# Fitting a minibinder to a DUF4406 protein

The starting design was a 91-residue minibinder that laid its β-strands and their connecting loops against a DUF4406 domain-containing protein from Treponema phagedenis. All structures and outcomes described here are computational predictions, untested by experiment.

Target sequence, possibly a single domain of the protein: MKLYISGGITNVPDYKTQFKAAERKLTESGYTVINPADFEFTEGATYDEKMRFDLMQLLGCDGVALLGGWEKSKGANIEASTALKVGIPVYDVDYWLVNGKKERDEVGA

Starting binder: GEKIMSKKLLKKLRKLAKEVAKQGENIQATIEDDNGNPVKVFVQISKDSKAVYIVIGNATVLFEDGKLYVIRDGKVFEVDENLELKEVEIQ

Structure prediction before any mutation:
Amino acid sequence: MKLYISGGITNVPDYKTQFKAAERKLTESGYTVINPADFEFTEGATYDEKMRFDLMQLLGCDGVALLGGWEKSKGANIEASTALKVGIPVYDVDYWLVNGKKERDEVGA
Amino acid sequence: GEKIMSKKLLKKLRKLAKEVAKQGENIQATIEDDNGNPVKVFVQISKDSKAVYIVIGNATVLFEDGKLYVIRDGKVFEVDENLELKEVEIQ
């Protein structure tokens, strides 16, 4: 099961640490993780170009894992709203972690 | 000290969950949080239509079989009829 991590990056000084911590927890629970904080863009990439690339990666995932503080992030709101409208489930990270044991048992990993 | 979620906010979320369960369609809504600030919530019905999930902040609220649960900080809380939270284990 592949999860896209979504959360605040702009004006969040420690965002890479937050995203990486969530990635480690989700990976340890048996999820495959797409961590957009690790994406590297060329120096001229615009916000819209980055957002389109992020959304393309999200659309290939089975779920979205929201970080705390997502409400204040324009990008995270777009990602969660898009996922919701196309039927990709959206939960906070802790929900995925709690339910990862149930889904691991059902899938047989 | 329990600053998980106020009874006032839980009432709002339960009402939203009941509406989504009745209509069968996912929604977004903006509600007032415990500090009086607007907060966006995403409300989703499960594929089997037996559960409704609400994402708010760093928590997920689950409405299933007439009961509320709050998942936050790696813990699960059951919400009783008085809107009091009790930490529980989920299998």

At the center of the interface, binder F42 rested on a hydrophobic patch formed by target W70, A80 and L84. Around it, binder K40 lay against target W70, binder N26 touched target L84, and binder Q28 hydrogen-bonded to target S81. Binder Q44 and T60 made hydrogen bonds to the target strand running from V90 to D92. Farther along, binder Y53, I71 and V76 covered parts of the target helix carrying Y95 and V98.

Each trial made one or more substitutions in the template, meaning the best design so far, and was compared with it. Substitutions always refer to the binder.

## The binder's sheet and its edges

In trial 1, A59S seemed to diminish predicted affinity. Binder A59, on the fourth strand, had only grazed target D92. Serine adds a hydroxyl to that small side chain, but the variant could not be placed reliably on the target, so no contacts were available to explain the loss. The starting design remained the template.

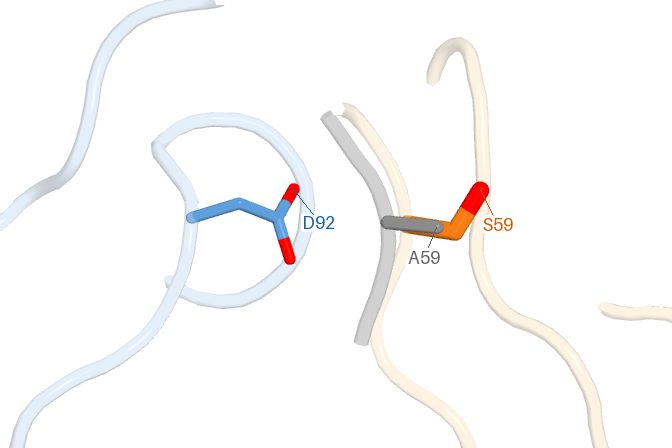
A59S beside target D92, with the old side chain in gray, the new one in orange and the target in blue. The close-ups each come from a single predicted structure, whose polar contacts are dashed; a bond that most other predictions lack is treated as absent in the text.

For F42L/I71V, in trial 2, the prediction was tighter binding. On the second strand, binder L42 kept the phenylalanine's contacts with target W70, A80 and L84 and also reached V90. On the fifth strand, binder V71 covered target Y95 and V98 as isoleucine had, while elsewhere binder Q28 lost its hydrogen bond to target S81. A branched aliphatic side chain may have suited the central patch better than a flat ring, although this trial alone could not separate the substitutions. Both entered the template.

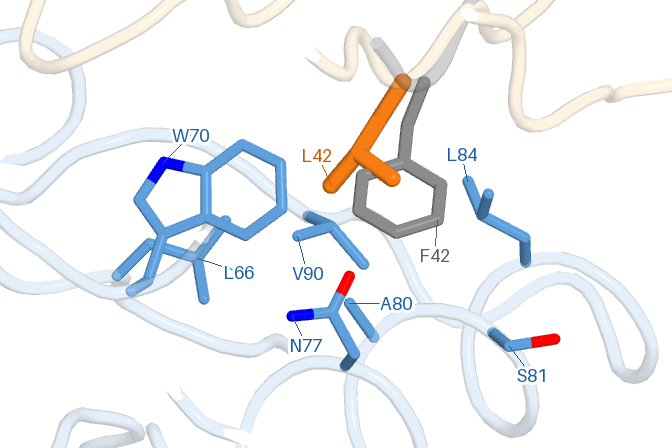
F42L among target W70, A80, L84, V90 and their neighbors.

Predicted binding after M5L/Q28E, in trial 3, was stronger. Binder position 5, in a loop, had no lasting contact with the target as either residue. On the first strand, binder Q28 had been hydrogen-bonded to target N77; E28 bonded to target S81 instead and lay against S81 and L84. Binder K40 also regained contact with target W70. A carboxylate is a good acceptor for a serine hydroxyl, which offers a plausible explanation, but neither substitution was tested alone. Both were carried forward.

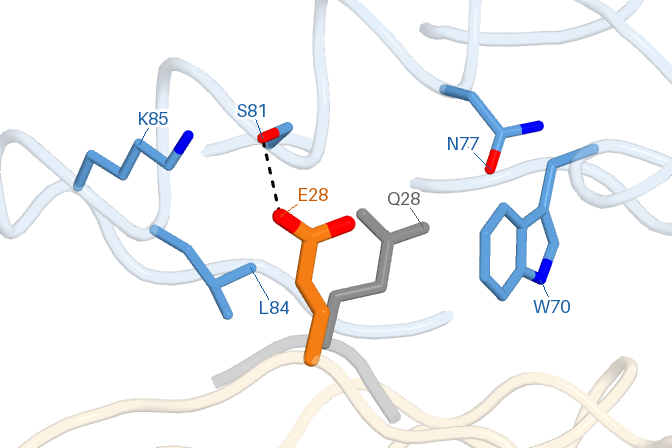
Q28E with target N77, S81, L84 and K85 nearby.

With D73N, in trial 4, the modelled interaction was reinforced. Binder D73, in a loop, had made a backbone hydrogen bond to target D94 while holding its own negative charge close to that aspartate. Asparagine, similar in shape but neutral, kept the bond, so relief of charge repulsion was the likely benefit. Binder T60 also gained a hydrogen bond to the backbone of target D92. This variant became the template.

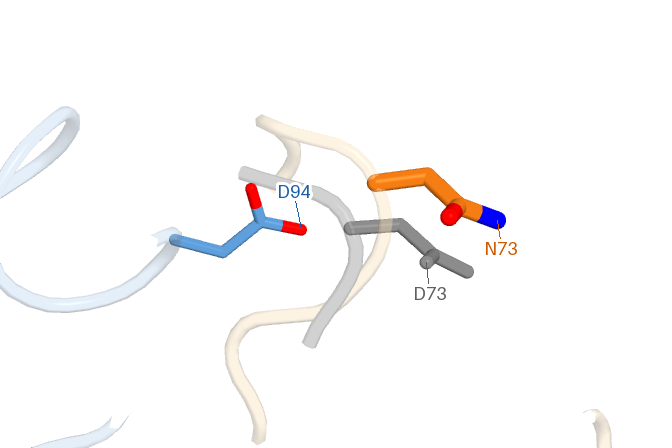
D73N next to target D94.

## Around target W70, S81 and L84

Under K40A/L42I, in trial 5, the interface was predicted to become much weaker. Binder K40 had both leaned on target W70 and hydrogen-bonded to N77, a double role suited to lysine's hydrocarbon stem and amino tip. Alanine hardly reached either residue. Binder I42 still touched target W70 and L84, but binder N26 and T60 lost hydrogen bonds to the target backbone at L84 and D92, respectively. Shortening the lysine may have been costly, though isoleucine's different branching could also have contributed. Neither substitution was kept.

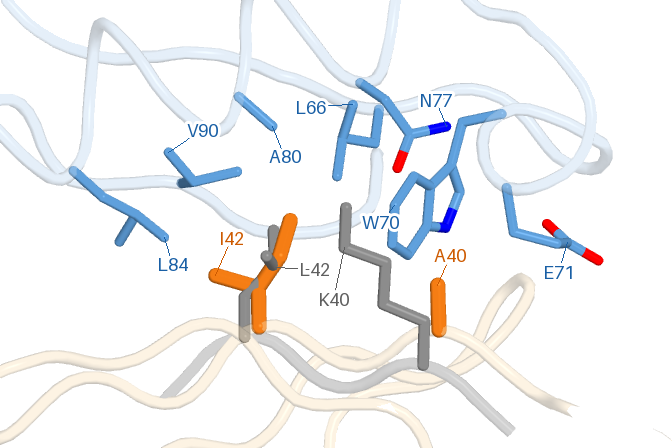
K40A/L42I facing target W70, E71, N77 and L84.

In trial 6, predicted engagement of the target by the E28I/K40M variant waned sharply. Binder I28 lay against target S81 and L84, and binder M40 against target W70 and N77, but the hydrogen bonds to S81 and N77 were gone. The same two bonds to the target backbone disappeared as in trial 5, and binder V55 left target W70. Nonpolar contact apparently could not replace polar partners along this helix, although each substitution's share was unknown. The template was unchanged.

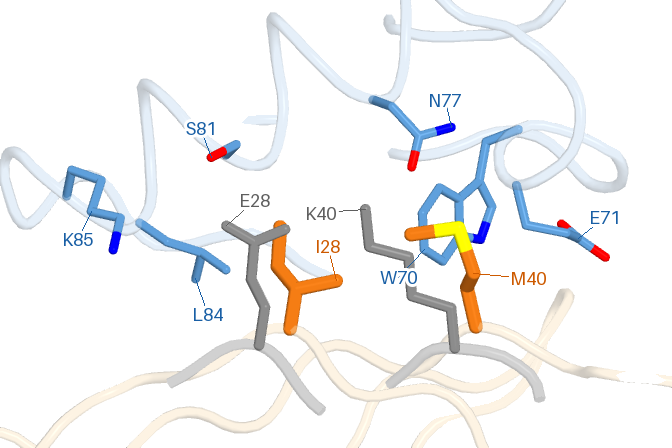
E28I/K40M alongside target W70, N77, S81 and L84.

## Along the target strand

In trial 7, N26T/T60N seemed to diminish predicted affinity greatly. Binder N26 had touched target L84 and hydrogen-bonded to its backbone. Binder T60 had bonded to target D92 through both backbone and side chain while resting on Y95. The variant had no dependable placement, so its new contacts were unknown. Both replacements were still polar, suggesting that exact reach and geometry mattered at one or both sites. The pair was discarded.

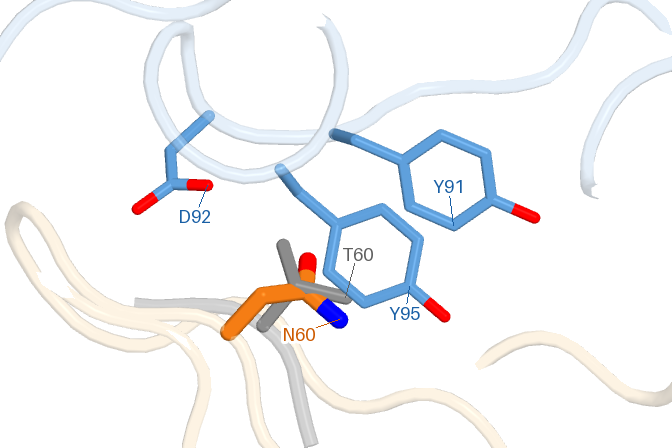
T60N near target Y91, D92 and Y95.

For V55T, in trial 8, the prediction was looser binding. Binder V55, on the third strand, had nestled against target W70 and Y91. Threonine, which exchanges one of valine's methyl groups for a hydroxyl, gave up that packing and hydrogen-bonded to the backbone of target V90. Binder T60 also lost its bond to the backbone of target D92. The new bond probably did not repay these losses and the cost of taking a hydroxyl out of water. Valine stayed.

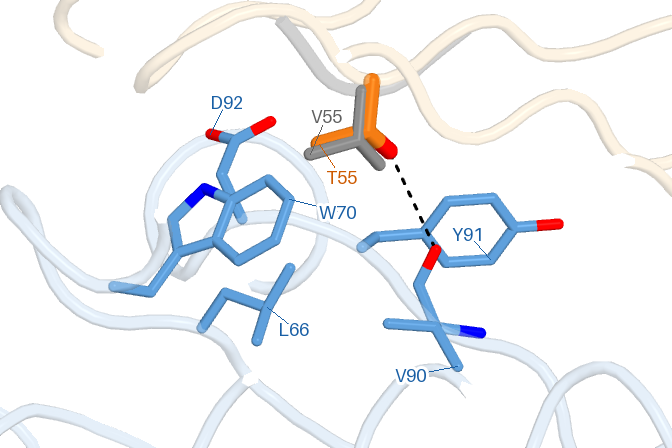
V55T amid target L66, W70, V90, Y91 and D92.

Predicted binding after A59S, in trial 9, was stronger. Like the alanine before it, binder S59 only brushed target D92, and binder N73 lost its backbone hydrogen bond to target D94, so the contacts did not explain the gain. The same substitution had fared worse in the starting design, which suggests that its effect depended on the surrounding sequence. A59S joined the template.

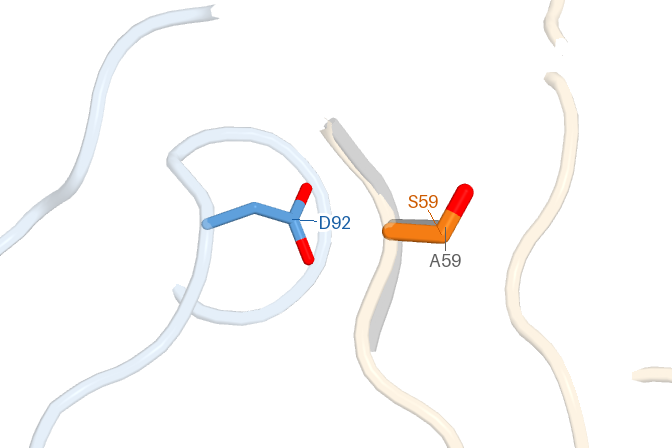
A59S and the neighboring target residue D92.

## The central hydrophobic patch

With L42M, in trial 10, the modelled interaction was undermined. Binder M42 kept leucine's contacts with target W70 and L84 and added A80. Binder Q44 and V55 picked up target P89 and Y91, respectively, and binder N73 recovered its bond to target D94. These gains did not account for a poorer result; one possibility is that the more flexible methionine cost more to hold in place. Leucine was retained.

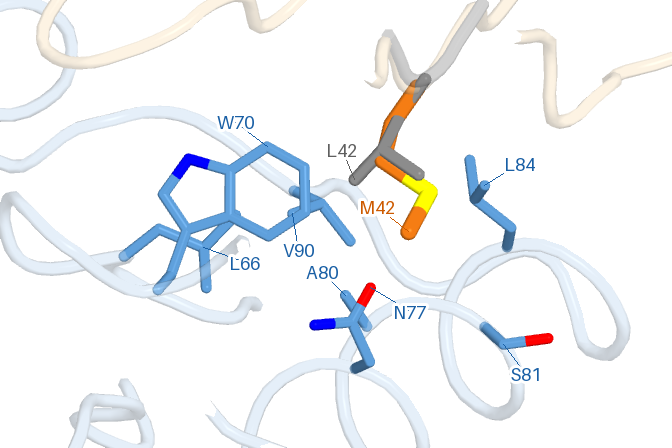
L42M against target W70, A80, L84 and surrounding residues.

Under V55T, retested on the newer template in trial 11, the interface was predicted to become much weaker. Binder V55 had rested on target W70, whereas T55 merely skimmed L66, W70 and the strand from V90 to D92, this time without a hydrogen bond. Binder T60 again lost its bond to the backbone of target D92. Both threonine trials thus pointed to a need for nonpolar packing here, and the template kept valine.

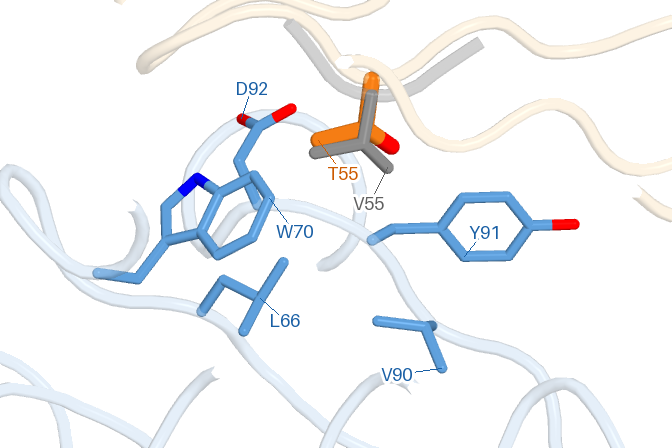
V55T with target L66, W70 and the V90 to D92 strand.

In trial 12, predicted engagement of the target by the L42F/G74E variant waned markedly. Binder F42 touched target A80 and S81 in addition to W70 and L84, while binder N26 lost its bond to the backbone of target L84. Binder G74, in a loop, had scarcely met target V98; E74 reached target L97 but brought a negative charge close to D94. This plausibly restored the kind of repulsion removed in trial 4, and losing glycine may also have strained the loop. Neither substitution was adopted.

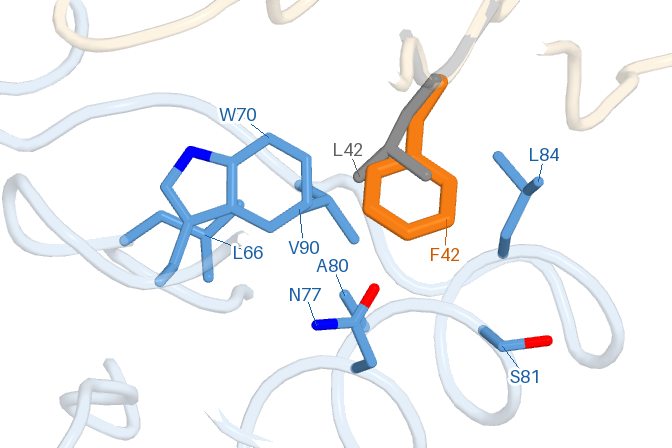
L42F beside target W70, A80, S81 and L84.

In trial 13, L42F alone seemed to diminish predicted affinity. The ring kept contact with target W70 and L84 and added L66 and A80, so, as with methionine, touching more of the target did not help. Leucine's compact shape probably fitted better, and it stayed. This result supported a role for F42L in trial 2, and because the loss was smaller than in trial 12, it implied that G74E had done further harm there.

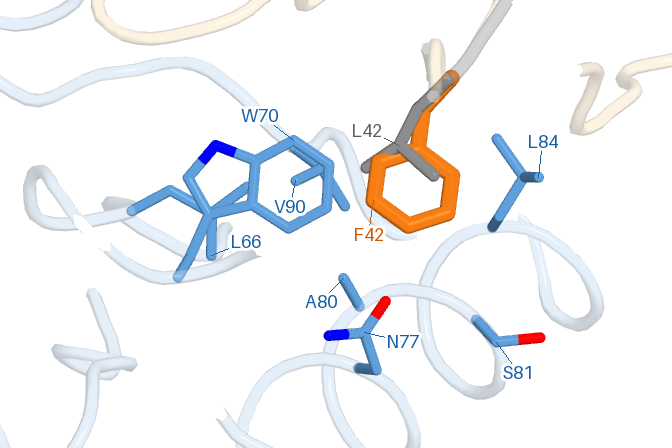
L42F surrounded by target L66, W70, A80 and L84.

## The flanks of the interface

For Y53D, in trial 14, the prediction was binding about as tight as the template's. Binder Y53, on the third strand, had lain against target Y91 and Y95. Aspartate lost Y95 but still touched Y91 and hydrogen-bonded to it. Neighboring contacts rearranged, with binder Q44 and V55 shifting their packing onto target Y91 and binder T60 losing its bond to the backbone of target D92. Gains and losses apparently balanced, and the template kept tyrosine.

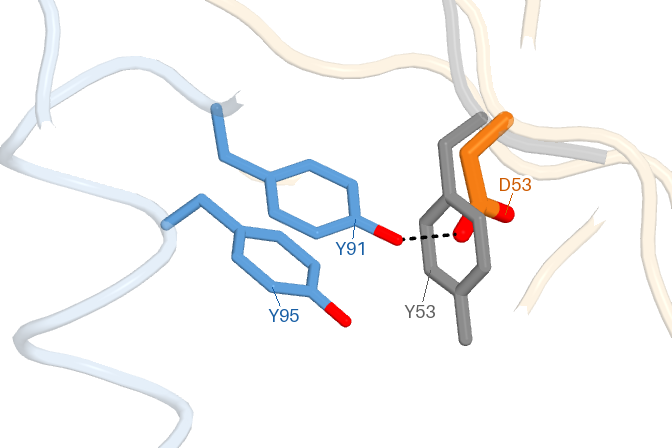
Y53D next to target Y91 and Y95.

Predicted binding after I27M/E28M, in trial 15, was weaker. Binder position 27 made only glancing contact with target L84 as either residue. Binder M28 still touched target S81 but lacked glutamate's hydrogen bond, and binder V55 traded target W70 for Y91. As in trial 6, removing the serine's polar partner was a plausible cause, though again a second substitution prevented a firm assignment. The pair was not carried forward.

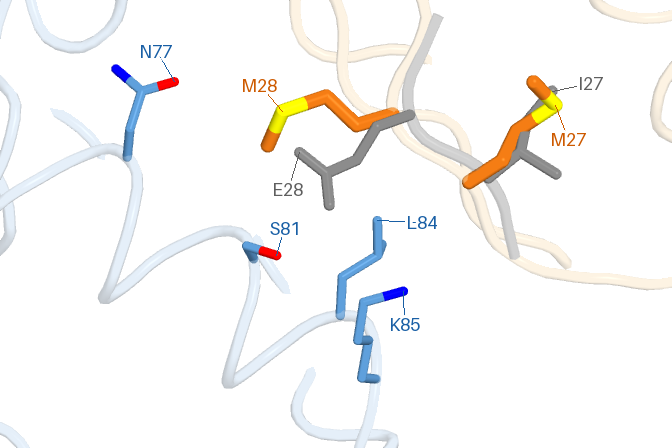
I27M/E28M along target N77, S81, L84 and K85.

With V76F, in trial 16, the modelled interaction was essentially undisturbed. Binder V76, on the sixth strand, had been almost out of reach of target V98. Phenylalanine spread over target Y95, V98 and N99, and binder I90 gained a backbone hydrogen bond to target K102. These additions brought no clear benefit, perhaps because they lay at the rim of the interface. The template stayed as it was.

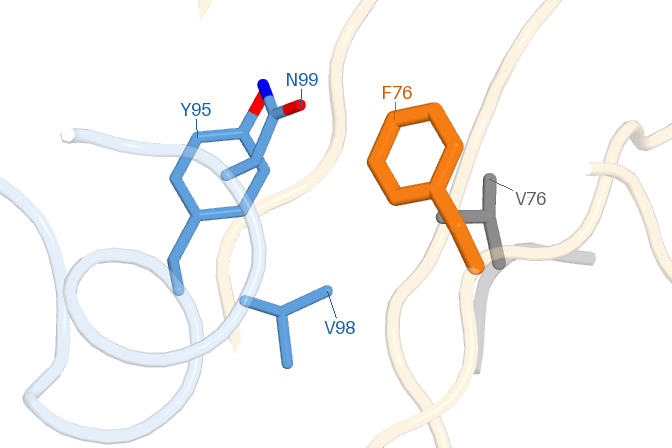
V76F near target Y95, V98 and N99.

## What the target asks of a binder

The best design was the template established in trial 9. It carried M5L/Q28E/F42L/A59S/I71V/D73N, had a confidently modelled interface, and was predicted to bind far better than the starting design.

Final binder: GEKILSKKLLKKLRKLAKEVAKQGENIEATIEDDNGNPVKVLVQISKDSKAVYIVIGNSTVLFEDGKLYVVRNGKVFEVDENLELKEVEIQ

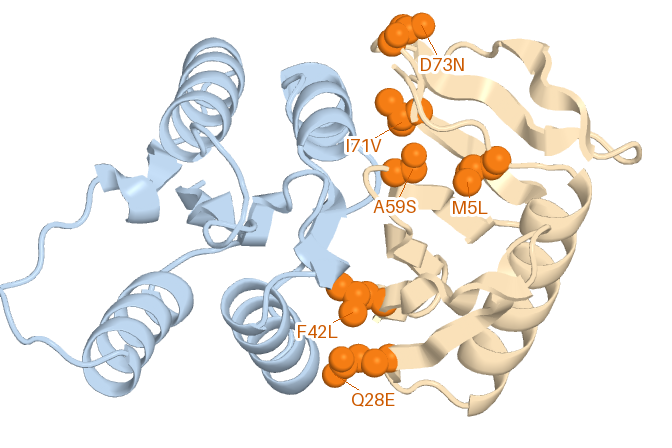
The whole final complex, with the target in pale blue, the binder in pale orange and the side chains that differ from the start as orange spheres.

The predictions favored a compact aliphatic center, with binder L42 on target W70 and L84 and binder V55 on target W70. Around it they favored well-placed polar groups: binder E28 for target S81, K40 for target N77, N26 for the target backbone at L84, and T60 for target D92, although the evidence for these came from paired substitutions. Binder Q44 and G57 also hydrogen-bonded to target V90 and W70, respectively, but were never varied. Binder V71 sufficed to cover target Y95 and V98, positions 53 and 76 each tolerated a very different side chain, and serine at position 59 helped only in the later template.

The predictions disfavored methionine or phenylalanine at binder position 42, threonine at 55, variants that stripped the polar groups from 28 or 40, and negative charge near target D94. Overall, they favored matching the shape and chemistry of each patch over simply touching more of the target.